User: The target is a cupin from Actinomycetes: MAGFVTVLQTGDTLSAAGHFAGPWRDFRRVRIEPGASETVVGDTVEAAIFVMSGAVSVRVGDTDTPVEEGGALAVGLGSRVDLVARENGAELFITTLNVDLG

The starting minibinder is: SEEEKDRFRLFKAFVMTFAIQLVRLPDFEEIKKQAVNKKFWGDLFGGIDEDKAEEVEELFKQYIDGKLSAEELIEELKKVLQ

Predicted complex (target, then binder):
């Protein structure tokens, strides 16, 4: 298989099943238009998010934290974050991890 | 080229999210096993930046071995991935 980082295009989701050993579930590459939002929920997985370009406002409850290009964050099991792209939009890499909480 | 820049951005994104998951879940042995698995890194990048992948793998090994703190790992990874 060609390297993973050469096949994931913007807008794609790649499932880890059948391709990788380990606990990963899927990988997403997402473009968020200026002012639009993306919600990431850790109901049965943990997620990690990296800002590949642009910037987002990360909203958790009443907290609103800016995260610029190169920044990263985690969404723990049972948590929910809303990501609002700032004026130039944002591109995110999002990975989810099966944590096997029985 | 634009394709090379794009591949490096994905490499960086994967490494940084992997690092976050590794440091958040210190008892999750499956992540630790993959962090030092040369085949995992090779399959992931297809030989695209073998020297960088090797540097990244070594940093993860140092973290797992207790030679780097979580904070030091992140800072060293940022330096490698500039």

Model: Every structure here, and every gain, loss or lack of change in binding, is computed rather than measured.

User: Ile31, in the binder's second helix, touches the target's Leu97. True or false: with I31L, predicted binding is weaker than at the start.

Model: False; it improves, so this variant becomes the parent. Leu31 keeps the Leu97 contact and also reaches the target's Pro23 and Trp24. Moving the branch farther from the backbone probably suits this nonpolar patch.

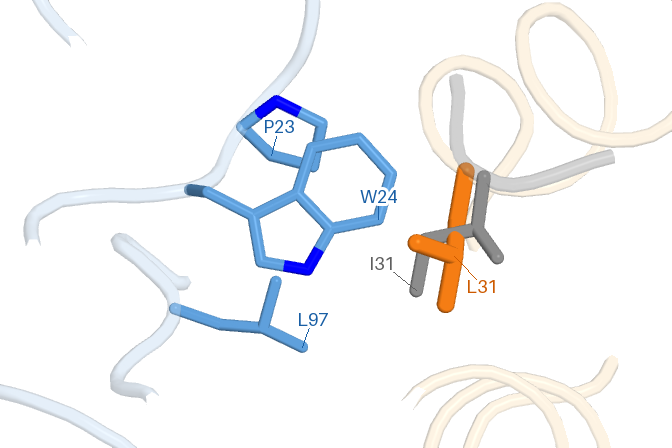
I31L beside Pro23, Trp24 and Leu97, with the old side chain gray, the new one orange and target residues blue. The close-ups each come from a single predicted structure, whose polar contacts are dashed; only those that persist from model to model count as bonds in the text.

User: Gln21, in the first helix, hydrogen-bonds to the target's Trp24 and lies against Ala48 and Leu97. What would you anticipate from Q21R?

Model: A large predicted decline. Arg21 finds no lasting partner and the binder shifts. A long, charged side chain seems ill suited to this largely nonpolar site.

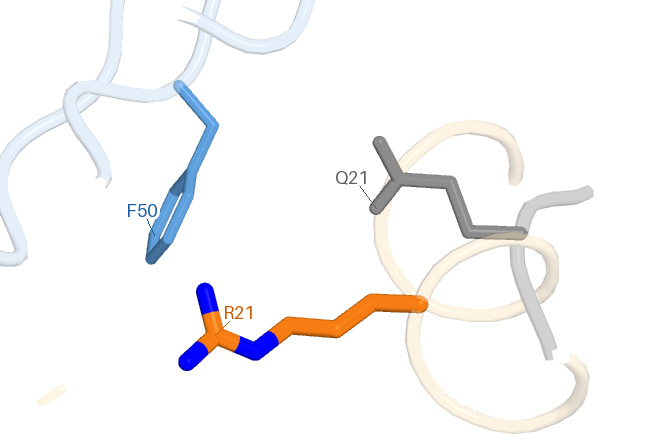
Q21R with target Phe50, the old binder laid onto the new pose.

User: Ala13 sits against the target's Phe50 and Phe93. If I introduce A13F, does binding go down?

Model: Yes, predicted binding drops sharply, and the binder can no longer be placed reliably. There is probably no room for a ring where the helix lies so close to the target.

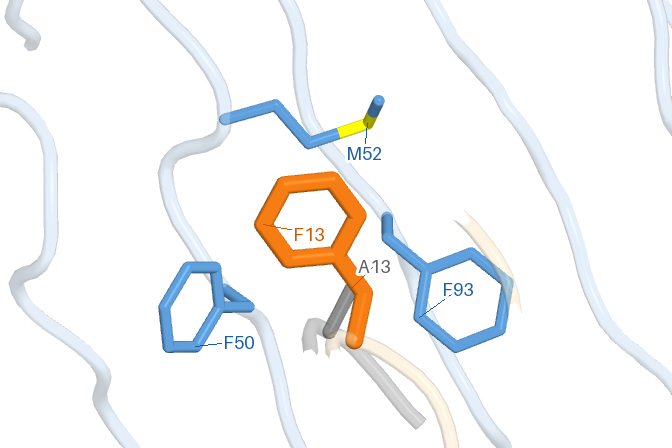
A13F with target Phe50, Met52 and Phe93.

User: Leu44, in a binder loop, touches the target's Phe4 and Phe20. Does L44I tend to improve or spoil binding?

Model: Neither, by the predictions, and the parent stays. Ile44 meets the same rings, which apparently accept either nonpolar shape.

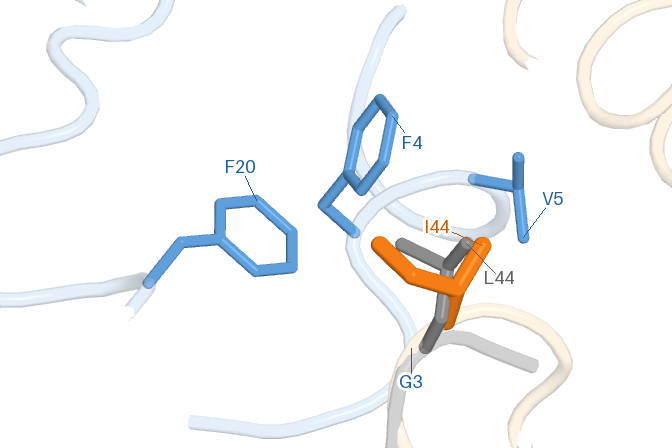
L44I with target Gly3, Phe4, Val5 and Phe20.

User: Thr17 nestles among the target's Ala48, Ile49, Phe50, Phe93 and Thr95. Is T17F enhancing, neutral or detrimental?

Model: Strongly detrimental in the prediction, with no dependable bound arrangement. Threonine is already closely surrounded by these strand residues, so phenylalanine likely pushes the helix away.

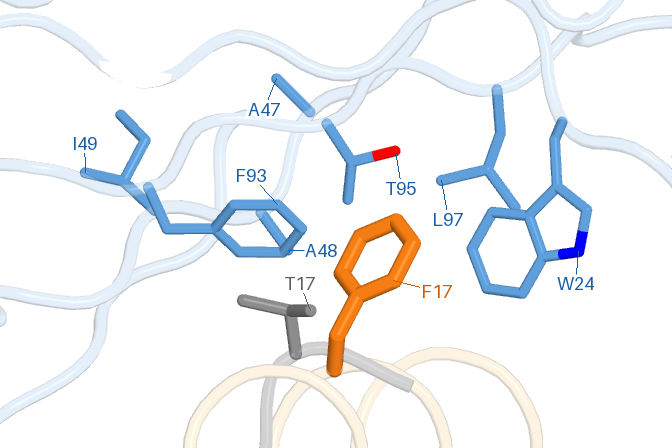
T17F amid target residues including Ala48, Ile49, Phe93 and Thr95.

User: I only have budget for improvements. Do F14I, F28H and L31A together qualify? On the target, Phe14 touches Phe20, Trp24, Phe27 and Phe93; Phe28 touches Pro23, Leu97 and Val99; and Leu31 touches Pro23, Trp24 and Leu97.

Model: They don't; predicted binding goes down. Ile14 reaches just Val5 and Phe93, His28 meets Gly22 and Pro23, and Ala31 retains only Trp24. Thinner nonpolar coverage is a plausible cause, though no single replacement can be blamed.

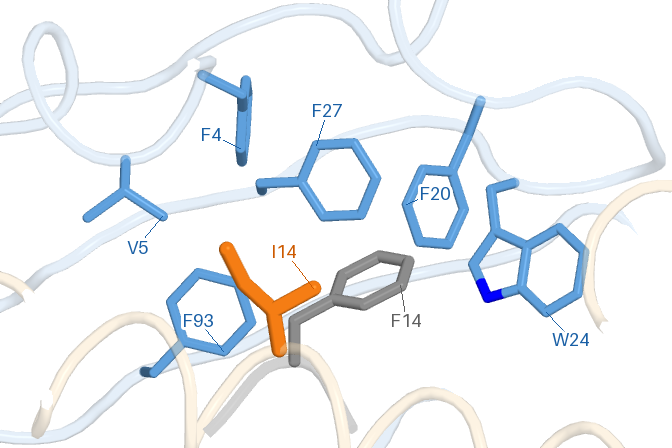
F14I with target residues including Val5, Phe20, Trp24, Phe27 and Phe93.

User: Asp43, in the third helix, grazes the target's Met1 and Gly3. True or false: with D43L, the binder no longer binds as well as the parent.

Model: False; it is predicted to bind about as well, and the parent is kept. Leu43 only brushes Gly3 and Phe4, probably too lightly for its hydrophobicity to matter.

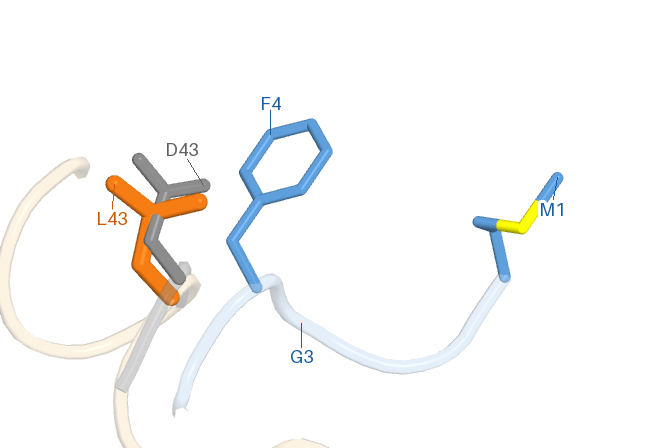
D43L near target Met1, Gly3 and Phe4.

User: Leu10 contacts the target's Val5, Leu8, Arg29, Met52 and Phe93. Phe14 sits in the target's aromatic cluster, and Phe18 touches its Trp24. What would you expect from L10Y, F14T and F18Y together?

Model: A steep decline in predicted binding, with the binder's placement left uncertain. All three bring hydroxyl groups to a nonpolar face, while position 10 grows and position 14 loses its ring. Any of these could be responsible.

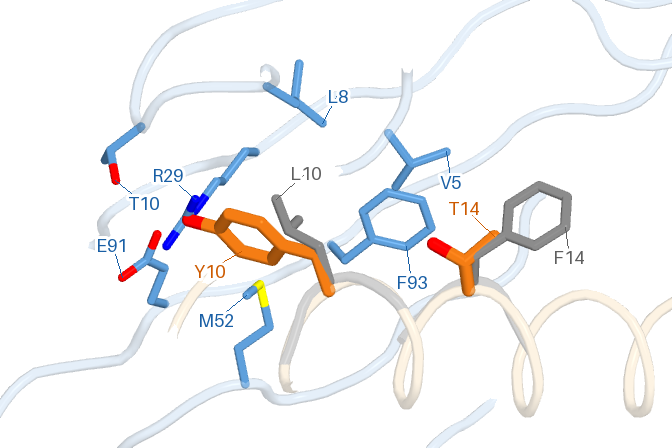
L10Y and F14T, with the variant laid onto the earlier design's pose, near target residues including Val5, Leu8, Met52 and Phe93.

User: Gln21 hydrogen-bonds to the target's Trp24, Asp43 skims its N-terminus, and Leu44 touches its Phe4 and Phe20. If I introduce Q21H, D43N and L44V, does binding fall?

Model: No, it is predicted to rise, and all three carry forward in the new parent. His21 fits against the target's Trp24, Ala47, Ala48 and Leu97 and hydrogen-bonds to Thr95. Asn43 still only skims the N-terminus, and Val44 keeps Phe20. A compact ring that also hydrogen-bonds is an appealing explanation, but this variant doesn't isolate it.

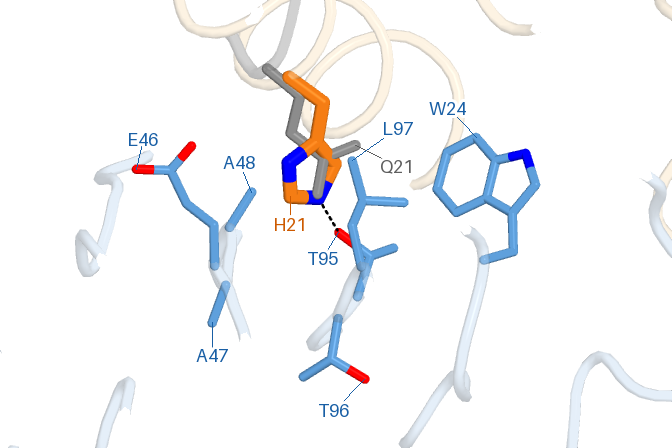
Q21H with target residues including Trp24, Ala47, Ala48, Thr95 and Leu97.

User: Ile20 covers the target's Ala48, Ala72, Leu73 and Ala74. Arg24 forms a salt bridge with its Glu46 and touches Ala74, and Leu25 also lies against Glu46. Does combining I20L, R24L and L25V help or hurt?

Model: It hurts predicted binding badly. Leu20 loses Ala74, while Leu24 and Val25 both rest against Glu46. Leaving that carboxylate with nonpolar neighbors in place of a positive partner may be costly, though the effects can't be separated.

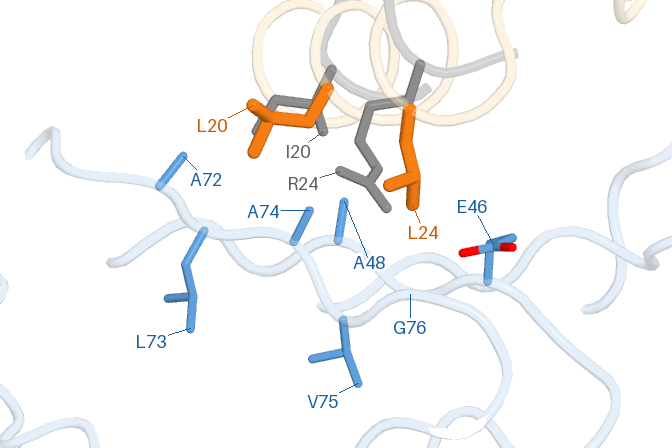
I20L and R24L with target residues including Glu46, Ala48, Ala72, Leu73 and Ala74.

User: How would you classify I20G, R24L and N43E together: enhancing, neutral or detrimental? In the parent, Ile20 covers the target patch around Ala72, Arg24 pairs with Glu46, and Asn43 grazes the N-terminus.

Model: Highly detrimental, as modelled. Gly20 leaves the patch bare, Leu24 again cannot form the salt bridge, and Glu43 touches the target's Ala2. Glycine also tends to destabilize helices. Both variants containing R24L fare poorly, but both alter Ile20 too, so either position could account for it.

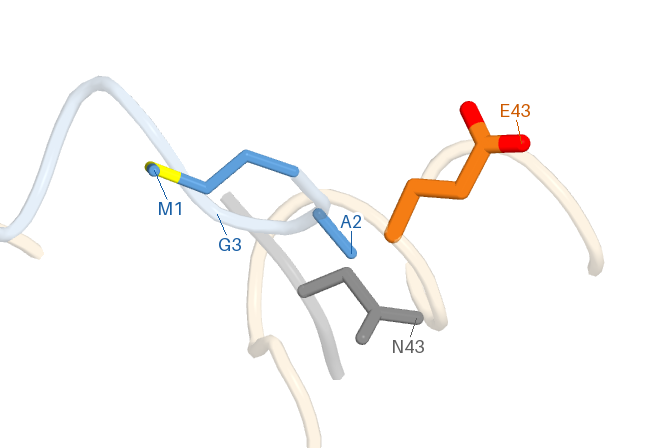
N43E near target Met1, Ala2 and Gly3.

User: Arg7 touches the target's Val7, Leu25 its Glu46, and Phe40 its Phe20. If I can only afford improvements, does R7M with L25V and F40M make the cut?

Model: It doesn't; predicted binding falls a long way. Met7 hardly reaches Val7, Val25 now meets Leu97, and Met40 stays on Phe20. The binder's Gln34 also loses its hydrogen bond to the target's Trp24. These modest changes don't clearly explain so large a drop.

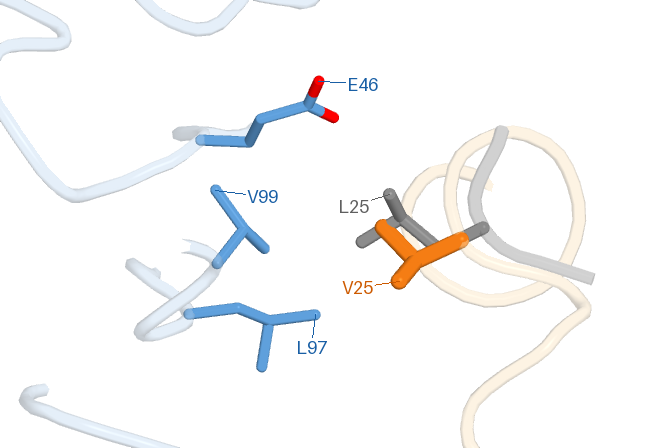
L25V with target Glu46, Leu97 and Val99.

User: His21 touches the target's Trp24, Ala47, Ala48 and Leu97 and hydrogen-bonds to Thr95. True or false: H21Y binds less well than the parent.

Model: True, predicted binding is weaker. Tyr21 keeps those contacts and even adds hydrogen bonds to the backbone of Glu46, Ala48 and Thr95. Elsewhere, however, the binder's Ala13 loses Met52, Ile20 loses Ala48, and Phe28 trades Val99 for Leu97. The larger ring may gain locally while disturbing the wider fit.

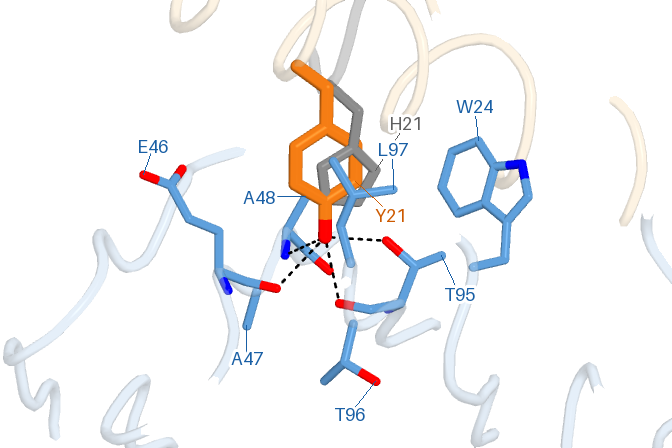
H21Y with target residues including Trp24, Glu46, Ala48, Thr95 and Leu97.

User: Gly47, in a binder loop, has no lasting contact with the target. What outcome would you anticipate for G47A?

Model: Essentially no predicted change, so it isn't kept. Ala47 also stays clear of the target. Nearby, the binder's Asn43 gains a backbone hydrogen bond with the target's Val5, without evident benefit.

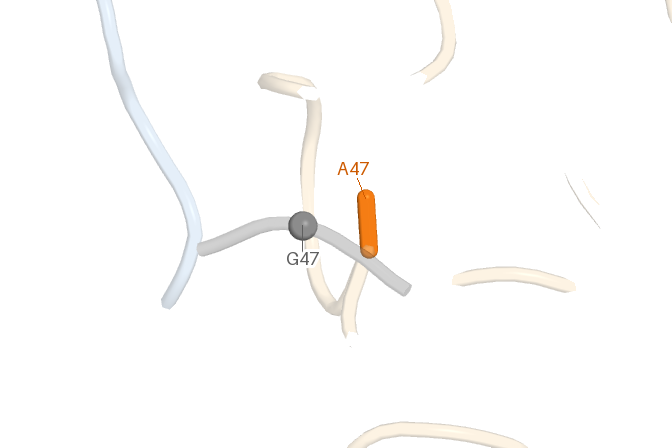
G47A, with no target residue close enough to be drawn.

User: Asp6 forms a salt bridge with the target's Arg29. So if I introduce D6L, does binding go down?

Model: Yes, the prediction is far worse, and no trustworthy bound structure emerges. Leucine cannot pair with Arg29, which suggests that the salt bridge helps anchor this end of the helix. Asp6 may also offset the binder's Arg9, which lies near the same target arginine.

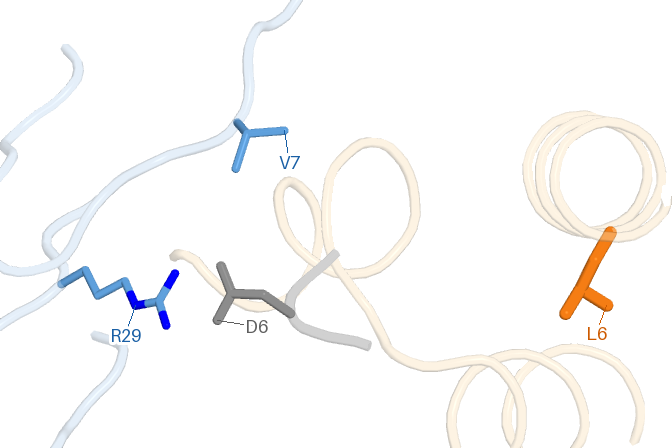
D6L near target Val7 and Arg29, with the variant laid onto the earlier design's pose.

User: Leu25 rests against the target's Glu46, while the binder's Ile48 and Glu57 make no sustained target contact. Would L25H, I48V and E57A together improve or spoil binding?

Model: They are predicted to improve it, and this variant becomes the parent. His25 hydrogen-bonds to Glu46 and touches Val99, and the binder's Phe28 regains Leu97. Val48 and Ala57 remain off the interface. A polar partner for the carboxylate is a plausible reason, though the other replacements could contribute through the binder's fold.

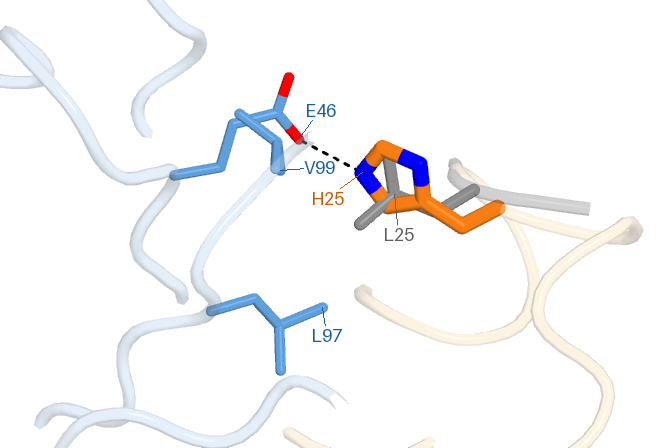
L25H with target Glu46, Leu97 and Val99.

User: Ala13 now touches the target's Phe50, Met52 and Phe93. Is A13M enhancing, neutral or detrimental?

Model: Severely detrimental, by the prediction. Met13 touches the same residues, but the binder's Leu10 loses Val7, Lys12 loses Phe50, and Thr17 loses Ile49. Along with A13F, this suggests that even a flexible larger side chain keeps the helix from seating properly.

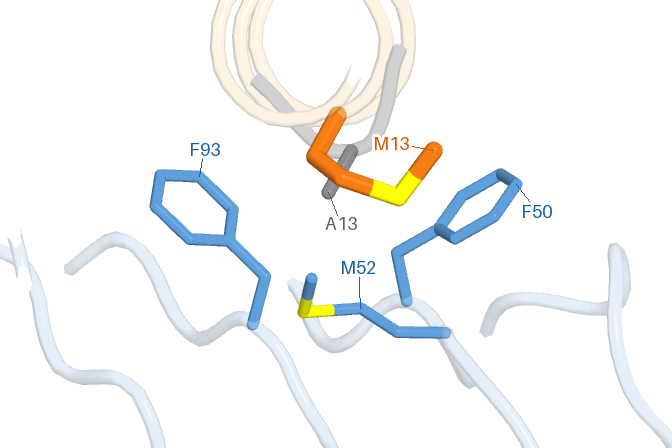
A13M with target Phe50, Met52 and Phe93.

User: Which design is best overall, and what does this target want from a binder?

Model: The best carries Q21H, L25H, I31L, D43N, L44V, I48V and E57A. It is predicted to bind far better than the start, with a confidently modelled interface.

Its sequence is: SEEEKDRFRLFKAFVMTFAIHLVRHPDFEELKKQAVNKKFWGNVFGGVDEDKAEEVAELFKQYIDGKLSAEELIEELKKVLQ

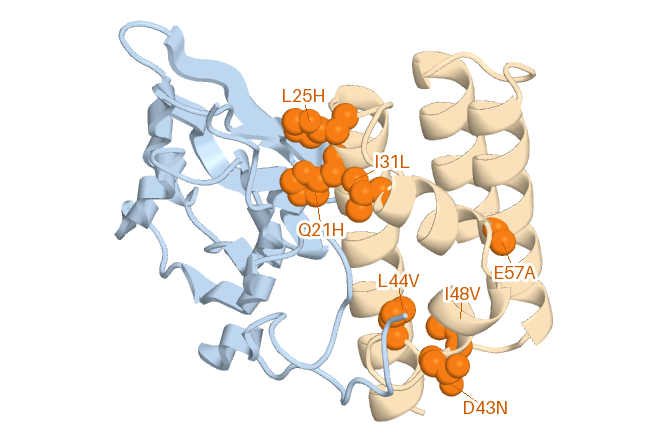
The whole final complex, with the target pale blue, the binder pale orange and side chains that differ from the start as orange spheres.

The predictions favor a helix lying close against the target's strands, with small side chains at binder positions 13 and 17, where alanine and threonine face the surface around Phe50 and Phe93. Larger nonpolar residues surround them: Leu10 near the target's Leu8, Phe14 in its aromatic cluster, and Ile20 over Ala72 to Ala74. Support for those three comes only from contacts and combined replacements. Beyond the helix, Phe28 and Leu31 cover the target's Pro23, Trp24 and Leu97, with leucine preferred to isoleucine at 31.

They also favor matched polar partners: binder Asp6 for the target's Arg29, and, less certainly, Arg24 and His25 for its Glu46. At position 21, histidine fits beside the target's Trp24 and bonds to Thr95, whereas the larger tyrosine and arginine each do worse than the residue they replace. Positions 43, 44 and 47 tolerate the single replacements tried.

The changes they disfavor are bulk at 13, 17 or 21, stripping nonpolar cover from the target's aromatic residues, and trading a salt bridge for a nonpolar side chain.